Scientist: The target is a phospholipase A2 from the lancelet Branchiostoma, and the design is an 84-residue minibinder.

Target sequence: MVQLLPLFCLTTIALCGHVDAMPKAVTQLGVMITKVTGRPPWKYWNYGCWCGKGGQGPAVDDTDSCCRTHDFCYEDLGKPPCKWTFKQYVTSYKYTIDGKTVTCGDQKGTCKRTLCECDKALVNCFTRSPYVEKHDHMDQTICKKGNSTEVMDADLPWSFQ

Starting binder: MRRRRGRRLNAAMMSRIAHGLMMLAFYILAGRPLDEAIKLARELLDDIDDAIDATDDEENRAVLESLKRRLERVLRALEEAARQ

Folding the sequences together gives this model.
Amino acid sequence: MVQLLPLFCLTTIALCGHVDAMPKAVTQLGVMITKVTGRPPWKYWNYGCWCGKGGQGPAVDDTDSCCRTHDFCYEDLGKPPCKWTFKQYVTSYKYTIDGKTVTCGDQKGTCKRTLCECDKALVNCFTRSPYVEKHDHMDQTICKKGNSTEVMDADLPWSFQ
Amino acid sequence: MRRRRGRRLNAAMMSRIAHGLMMLAFYILAGRPLDEAIKLARELLDDIDDAIDATDDEENRAVLESLKRRLERVLRALEEAARQ
């Protein structure tokens, strides 16, 4: 099944088929980001100190703060109702998007619901936060060097709570 | 990264892998330059290897190893496409 091909495949069918064979959980956040913010997900891949692969220092703006909060939200997935397993990060959840409104469909108190609410909160936060182009692919040395007012351990937030 | 080598798998390592998989998927679907997708796929394989070494849970290891095999096939397909 090529669920993404009619909507969003701008390369060969063979390459898109590899994506379509992956769990839907791999794309659900990216679909949310795209539909709610109007930006492709890679605009948030290397943004600020926290968006994408970062995880240290003060957030440089409100958009970066969204990502920091989302990272902590994912940290809480190590607590009930979730198990401490990688499976939860690749688990698809029920959601709908109407206009820019995201609705999580899983039962309250379940792990799937918790994961969906983390992602929903992120994209809602993005919509109310300015996108600052100079923070896209910024020099991240300022996240760790000389910025001491909110120096965090360079380790990811979860591992040292 | 200040994380100690040989540490147990944590939420940040898992989140990085999940987000990296999402980013790779959208890079491919959007037809982004193949060299960028290849670089991302290779970095992601390194992250998955680190997570496999860090996990003491059989379920996590099985899921991560399955993802690794899938990603190796994706990387091979990207590399083949780049040669044409």

What is the site like?

Colleague: It is largely hydrophobic. The binder's first helix lies along the target's Val19, Val26, Gly30, Pro41, Trp42, Trp45 and Tyr74, while its third helix meets the target's His18 and Phe86. All the structures and changes in binding we discuss are predictions, not measurements.

Scientist: What happens with Phe26→His, in the binder's first helix?

Colleague: Predicted affinity decreases. The phenylalanine rests against the target's Thr27, Gly30, Val31, Pro41 and Trp42. Histidine hydrogen-bonds to the backbone of Thr27 but gives up Val31 and Trp42, and a backbone hydrogen bond between binder Leu29 and target Leu10 disappears too. The smaller, more polar ring probably covers this patch less well. The starting design remains the current lead.

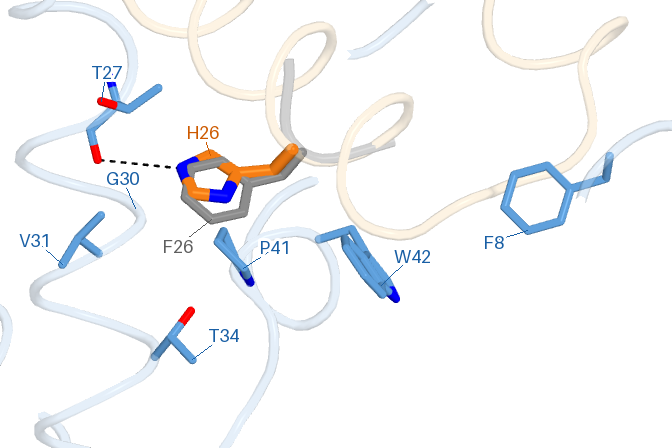
Phe26→His near target Thr27, Gly30, Pro41 and Trp42, with the old side chain in gray, the new one in orange and target residues in blue. Dashes in these pictures mark polar contacts in a single prediction; some don't hold up in repeat predictions, and the text doesn't count them.

Scientist: And Ala25→Tyr, next door?

Colleague: Predicted affinity is essentially unchanged. Alanine touches the target's Val19, and tyrosine extends that to the target's Met22 and Thr27. There seems to be room for a large ring, but the extra contact brings no clear gain, so the current lead stays.

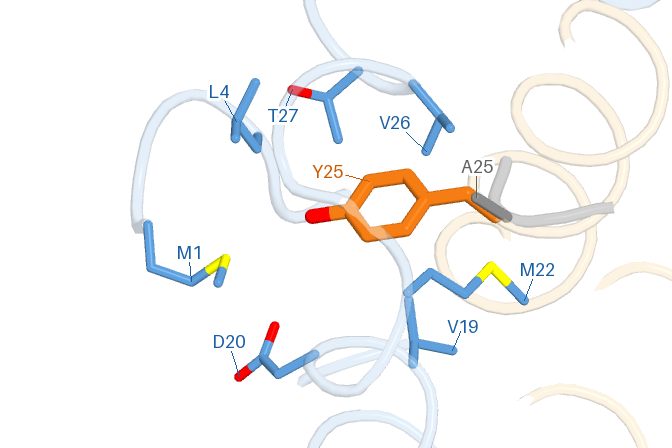
Ala25→Tyr with target Val19, Asp20, Met22 and Thr27.

Scientist: What about Arg32→Val, in the loop after that helix, together with Leu64→Lys in the third helix?

Colleague: That mutant is far less likely to bind, by the model, and is dropped. In the current lead, Arg32 lies against the target's Trp42 and Leu64 against its Phe86. The mutant cannot be placed reliably on the target, so there are no new contacts to read. Valine may be too short to reach the tryptophan, and lysine puts a charge at a hydrophobic contact, but either or both could be responsible.

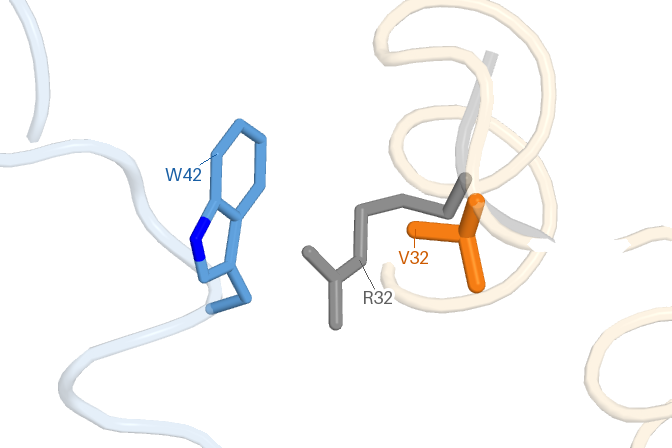
Arg32→Val with target Trp42.

Scientist: How does the binder take Arg7→Gln and Asn10→Asp, in the loop before the first helix?

Colleague: The calculation neither favors nor disfavors them. Position 7 has no lasting contact with the target as either residue, and position 10 only grazes the target's Trp84 before and after. Such peripheral positions seem to tolerate the shift in charge. Neither substitution is kept.

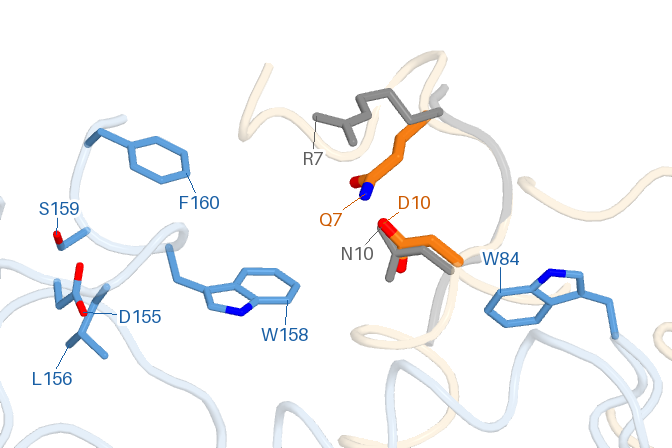
Asn10→Asp and Arg7→Gln, with target residues including Trp84 and Trp158.

Scientist: Take Met22→Glu in the first helix, with Asn60→His in the third.

Colleague: The pair is predicted to weaken binding greatly. Binder Met22 sits against the target's Leu29 and Gly30, while Asn60 touches Thr85 and Phe86 and hydrogen-bonds to the Phe86 backbone. No dependable bound arrangement emerges for the mutant. Burying a carboxylate against a nonpolar surface is costly, which makes glutamate a suspect, though histidine could also upset the hydrogen bond. The current lead stands.

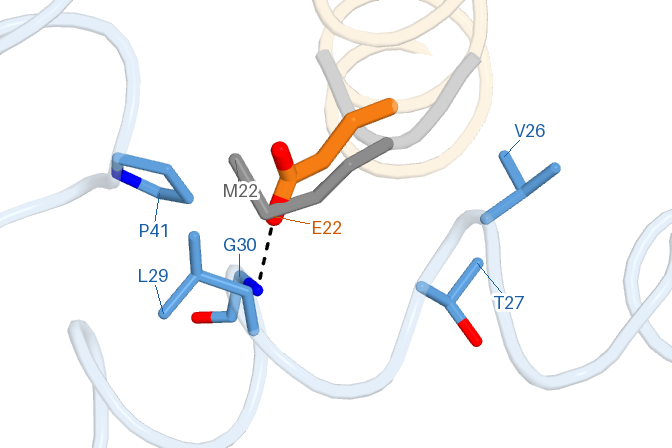
Met22→Glu with target Val26, Leu29 and Gly30.

Scientist: What if the substitutions are both hydrophobic, Leu21→Trp in the first helix and Leu67→Ile in the third?

Colleague: This is a poorer predicted binder, and it is set aside. Tryptophan keeps the leucine's contact with target Val26 and adds target Met22, while position 67 still meets Phe86. However, binder Leu29 loses its contact with target Cys16 and its backbone hydrogen bond to Leu10. The bulky ring may shift the helix, but the isoleucine's share cannot be separated out.

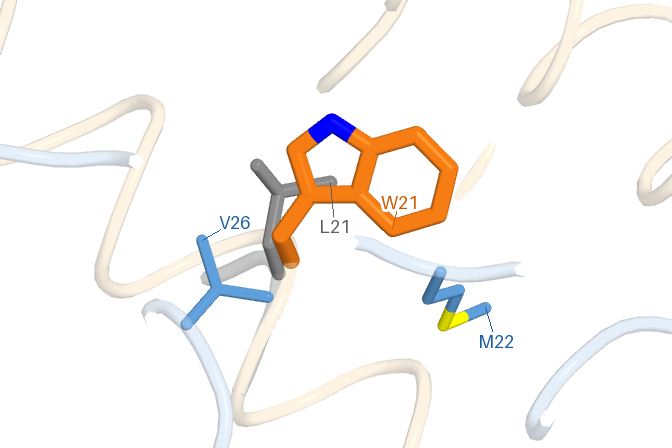
Leu21→Trp with target Met22 and Val26.

Scientist: And Met22→Arg on its own?

Colleague: Predicted affinity decreases sharply. The methionine's fit against target Leu29 and Gly30 gives way to a complex too uncertain to interpret. Here a single substitution is enough. Together with the glutamate mutant, it suggests that this spot needs a nonpolar side chain and accepts neither charge. The binder keeps Met22.

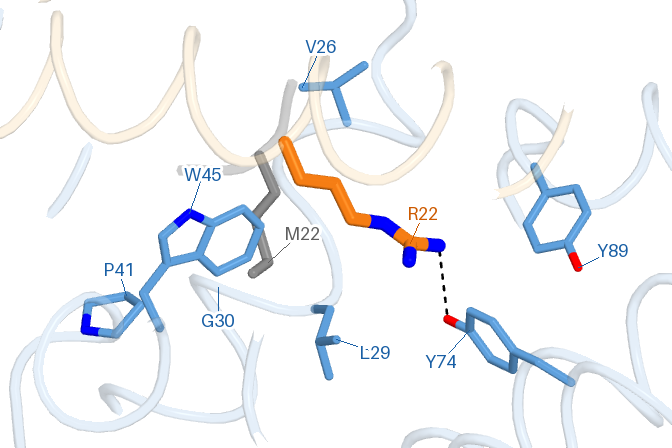
Met22→Arg with target Val26, Leu29, Gly30 and Pro41.

Scientist: How about Met14→Ala in the first helix and Val63→Thr in the third?

Colleague: The calculation favors this mutant, and it becomes the current lead. Met14 touches the target's Trp84, Phe86 and Tyr89, and alanine retains Phe86 and Tyr89. Val63 only brushes Phe86 and Val90, whereas threonine settles against Phe86. Binder Leu9 now reaches Trp84 and Leu67 reaches target Pro23, although Ala11 loses Trp84 and Asn60 loses Thr85. A smaller residue at 14 may let the helices seat better around Phe86, but the gain belongs to the pair.

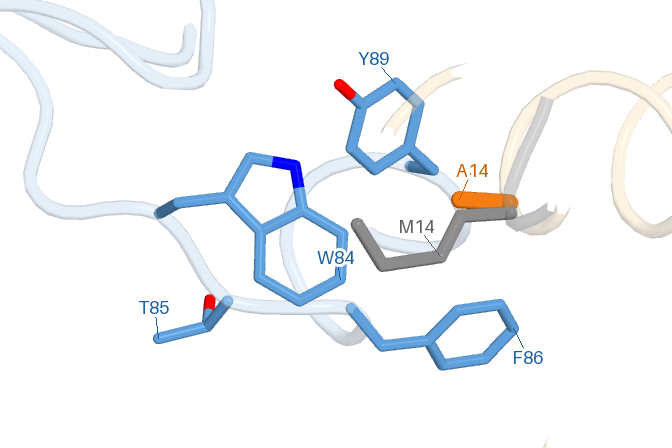
Met14→Ala with target Trp84, Phe86 and Tyr89.

Scientist: On that background, what do Ala25→Tyr and Leu29→Lys do, both late in the first helix?

Colleague: Predicted affinity increases. Ala25 makes only glancing contacts in the current lead, while tyrosine lies against target Val19 and Thr27 and hydrogen-bonds to Asp20. Lysine gives up the leucine's contact with target Phe8, but keeps Cys16, Val19 and the backbone hydrogen bond to Leu10, and adds a salt bridge to Asp20. Its long hydrocarbon stem can stand in for leucine while its tip meets the acid. Tyrosine alone was neutral earlier, which hints at the lysine or the combination, though the background differed. Both are carried forward.

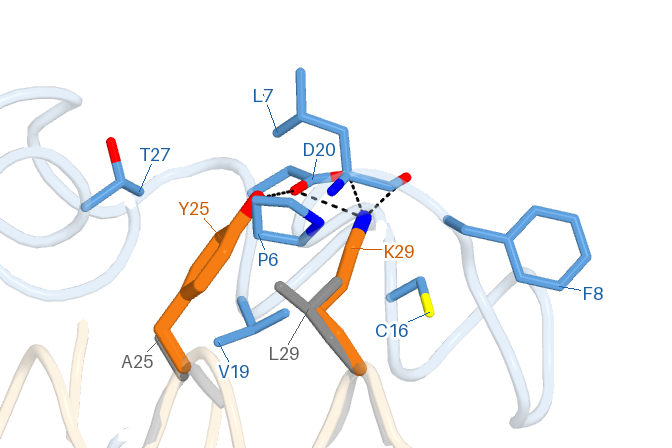
Leu29→Lys and Ala25→Tyr with target Phe8, Cys16, Val19, Asp20 and Thr27.

Scientist: What comes of Met23→Ile, in the same helix?

Colleague: It is predicted to strengthen binding, and joins the current lead. Both side chains touch the target's Pro41, Trp42 and Trp45, so the contacts do not explain the gain. Possibly the stiffer, branched isoleucine fits those rings more snugly or loses less freedom on binding.

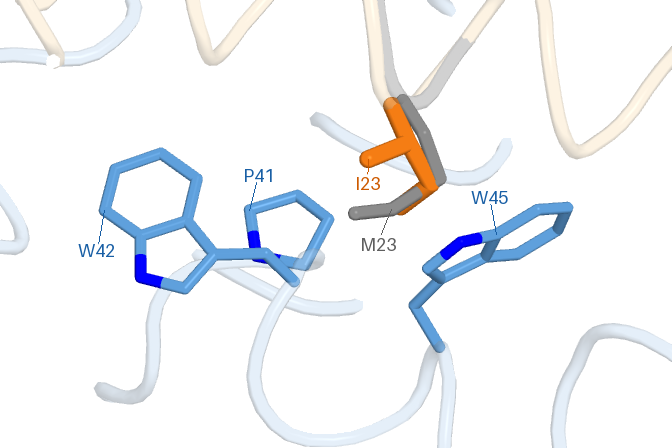
Met23→Ile with target Pro41, Trp42 and Trp45.

Scientist: Suppose Gly20→Ala, also in that helix, is combined with Phe26→His.

Colleague: By the model, that mutant is less likely to bind than the current lead. Alanine makes firmer contact with target Trp45 than glycine does. Histidine again hydrogen-bonds to the Thr27 backbone and loses Val31, though this time it holds on to Trp42. Binder Tyr25 also loses its hydrogen bond to Asp20. Since histidine was disfavored alone, it is the likelier cause, and the alanine's own effect is unknown. Neither is kept.

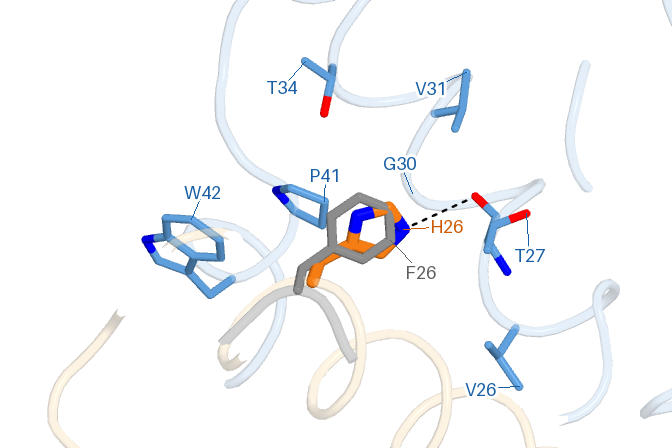
Phe26→His with target Thr27, Gly30, Val31, Pro41 and Trp42.

Scientist: What about His19→Gln, in the middle of the first helix?

Colleague: Predicted affinity holds about level. Histidine rests against the target's Leu29 and Tyr74, whereas glutamine only skims Trp45, Gly52, His70, Asp71 and Tyr74. Loosening these contacts costs little, so the histidine ring is probably not a major anchor. The current lead is unchanged.

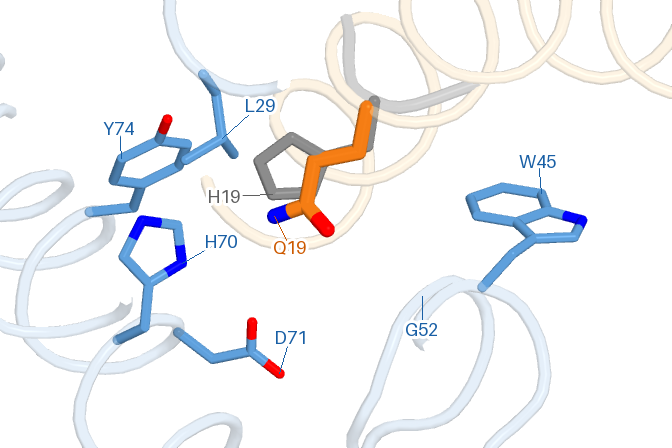
His19→Gln with target Leu29, Trp45, His70 and Tyr74.

Scientist: And Asn60→Glu, in the third helix?

Colleague: It is about as good a predicted binder as the current lead, and is not adopted. Glutamate preserves the asparagine's contact and backbone hydrogen bond with target Phe86, and also touches Thr85. Binder Glu59 gains a salt bridge to target Lys87, but Leu9 loses Trp84 and Ala14 loses Phe86. Those gains and losses may cancel.

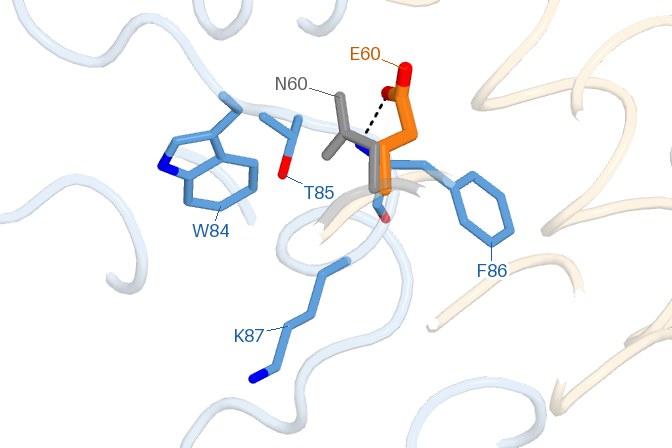
Asn60→Glu with target Thr85, Phe86 and Lys87.

Scientist: How do Leu21→Arg in the first helix and Arg73→Glu in the third fare?

Colleague: The calculation shows no real preference, so the current lead stays. Arginine keeps the leucine's contact with target Val26 but loses target Met22, and position 73 hardly reaches His18 with either charge. Binder Tyr25 trades its Asp20 hydrogen bond for contacts with target Met22 and Val26. Position 21 may be open enough for arginine's stem to make contact while its charge stays in water.

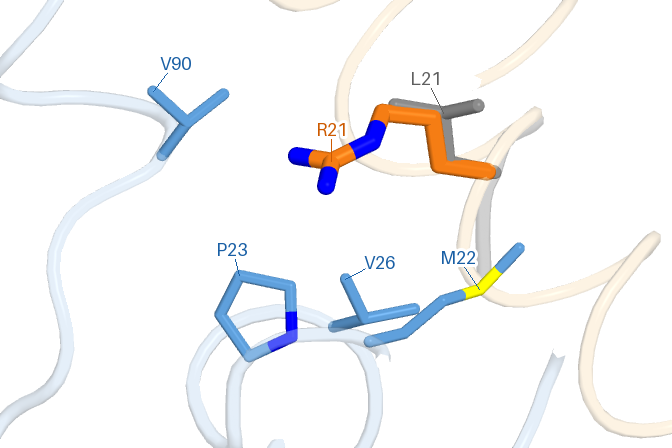
Leu21→Arg with target Met22, Pro23 and Val26.

Scientist: What about Ala11→Glu with His19→Phe, both in the first helix?

Colleague: Predicted binding is much the same, and neither is kept. Glutamate stays beside the target's Glu75 and adds Trp84. Phenylalanine keeps target Leu29 and exchanges Tyr74 for Trp45 and Gly52. As with glutamine, position 19 appears accommodating, though opposing effects within the pair cannot be excluded.

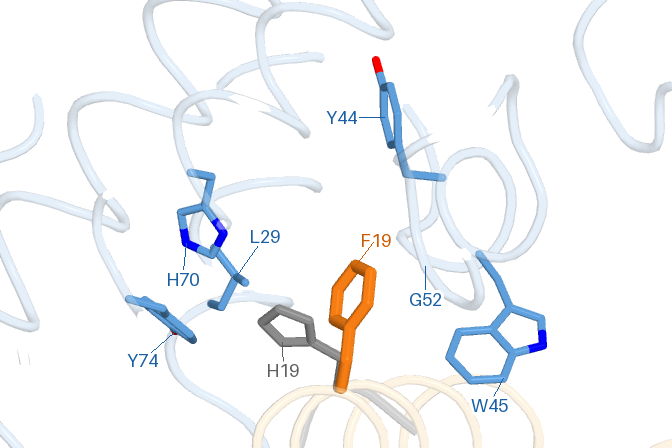
His19→Phe with target Leu29, Trp45, Gly52 and Tyr74.

Scientist: Which design comes out best overall?

Colleague: The one carrying Met14→Ala, Met23→Ile, Ala25→Tyr, Leu29→Lys and Val63→Thr. It is a far better predicted binder than the start, and its interface is modelled with confidence.

Final binder: MRRRRGRRLNAAMASRIAHGLMILYFYIKAGRPLDEAIKLARELLDDIDDAIDATDDEENRATLESLKRRLERVLRALEEAARQ

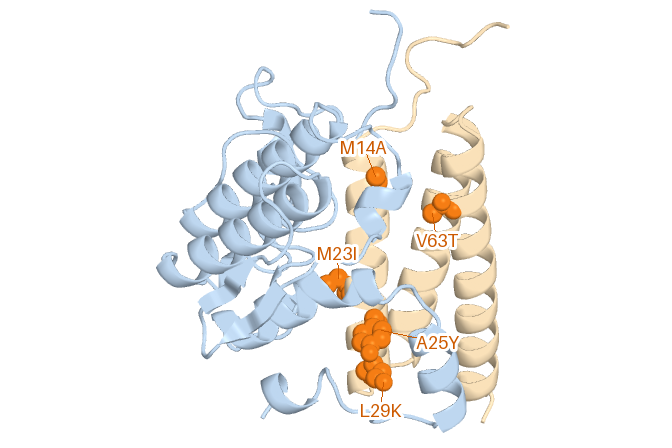
The whole final complex, with the target in pale blue, the binder in pale orange and the side chains that differ from the start as orange spheres.

Scientist: So what does this target want from a binder?

Colleague: The predictions favor a hydrophobic center on the binder's first helix: methionine at 22 against target Leu29 and Gly30, isoleucine at 23 against Pro41, Trp42 and Trp45, and phenylalanine at 26 reaching Val31 and Trp42. Beside it, they favor Tyr25 with Lys29, combining nonpolar contact with polar bonds to target Asp20. Around target Phe86, they favor the small Ala14 paired with Thr63, alongside leucines at 64 and 67 and a residue at 60 that can hydrogen-bond to the target's backbone.

They argue against a charge at binder position 22 and histidine at 26, and against two combinations, Val32 with Lys64 and Trp21 with Ile67. Binder positions 7, 10, 11, 19 and 73 appear tolerant of the substitutions tried, and simply touching more of the target does not reliably raise predicted affinity.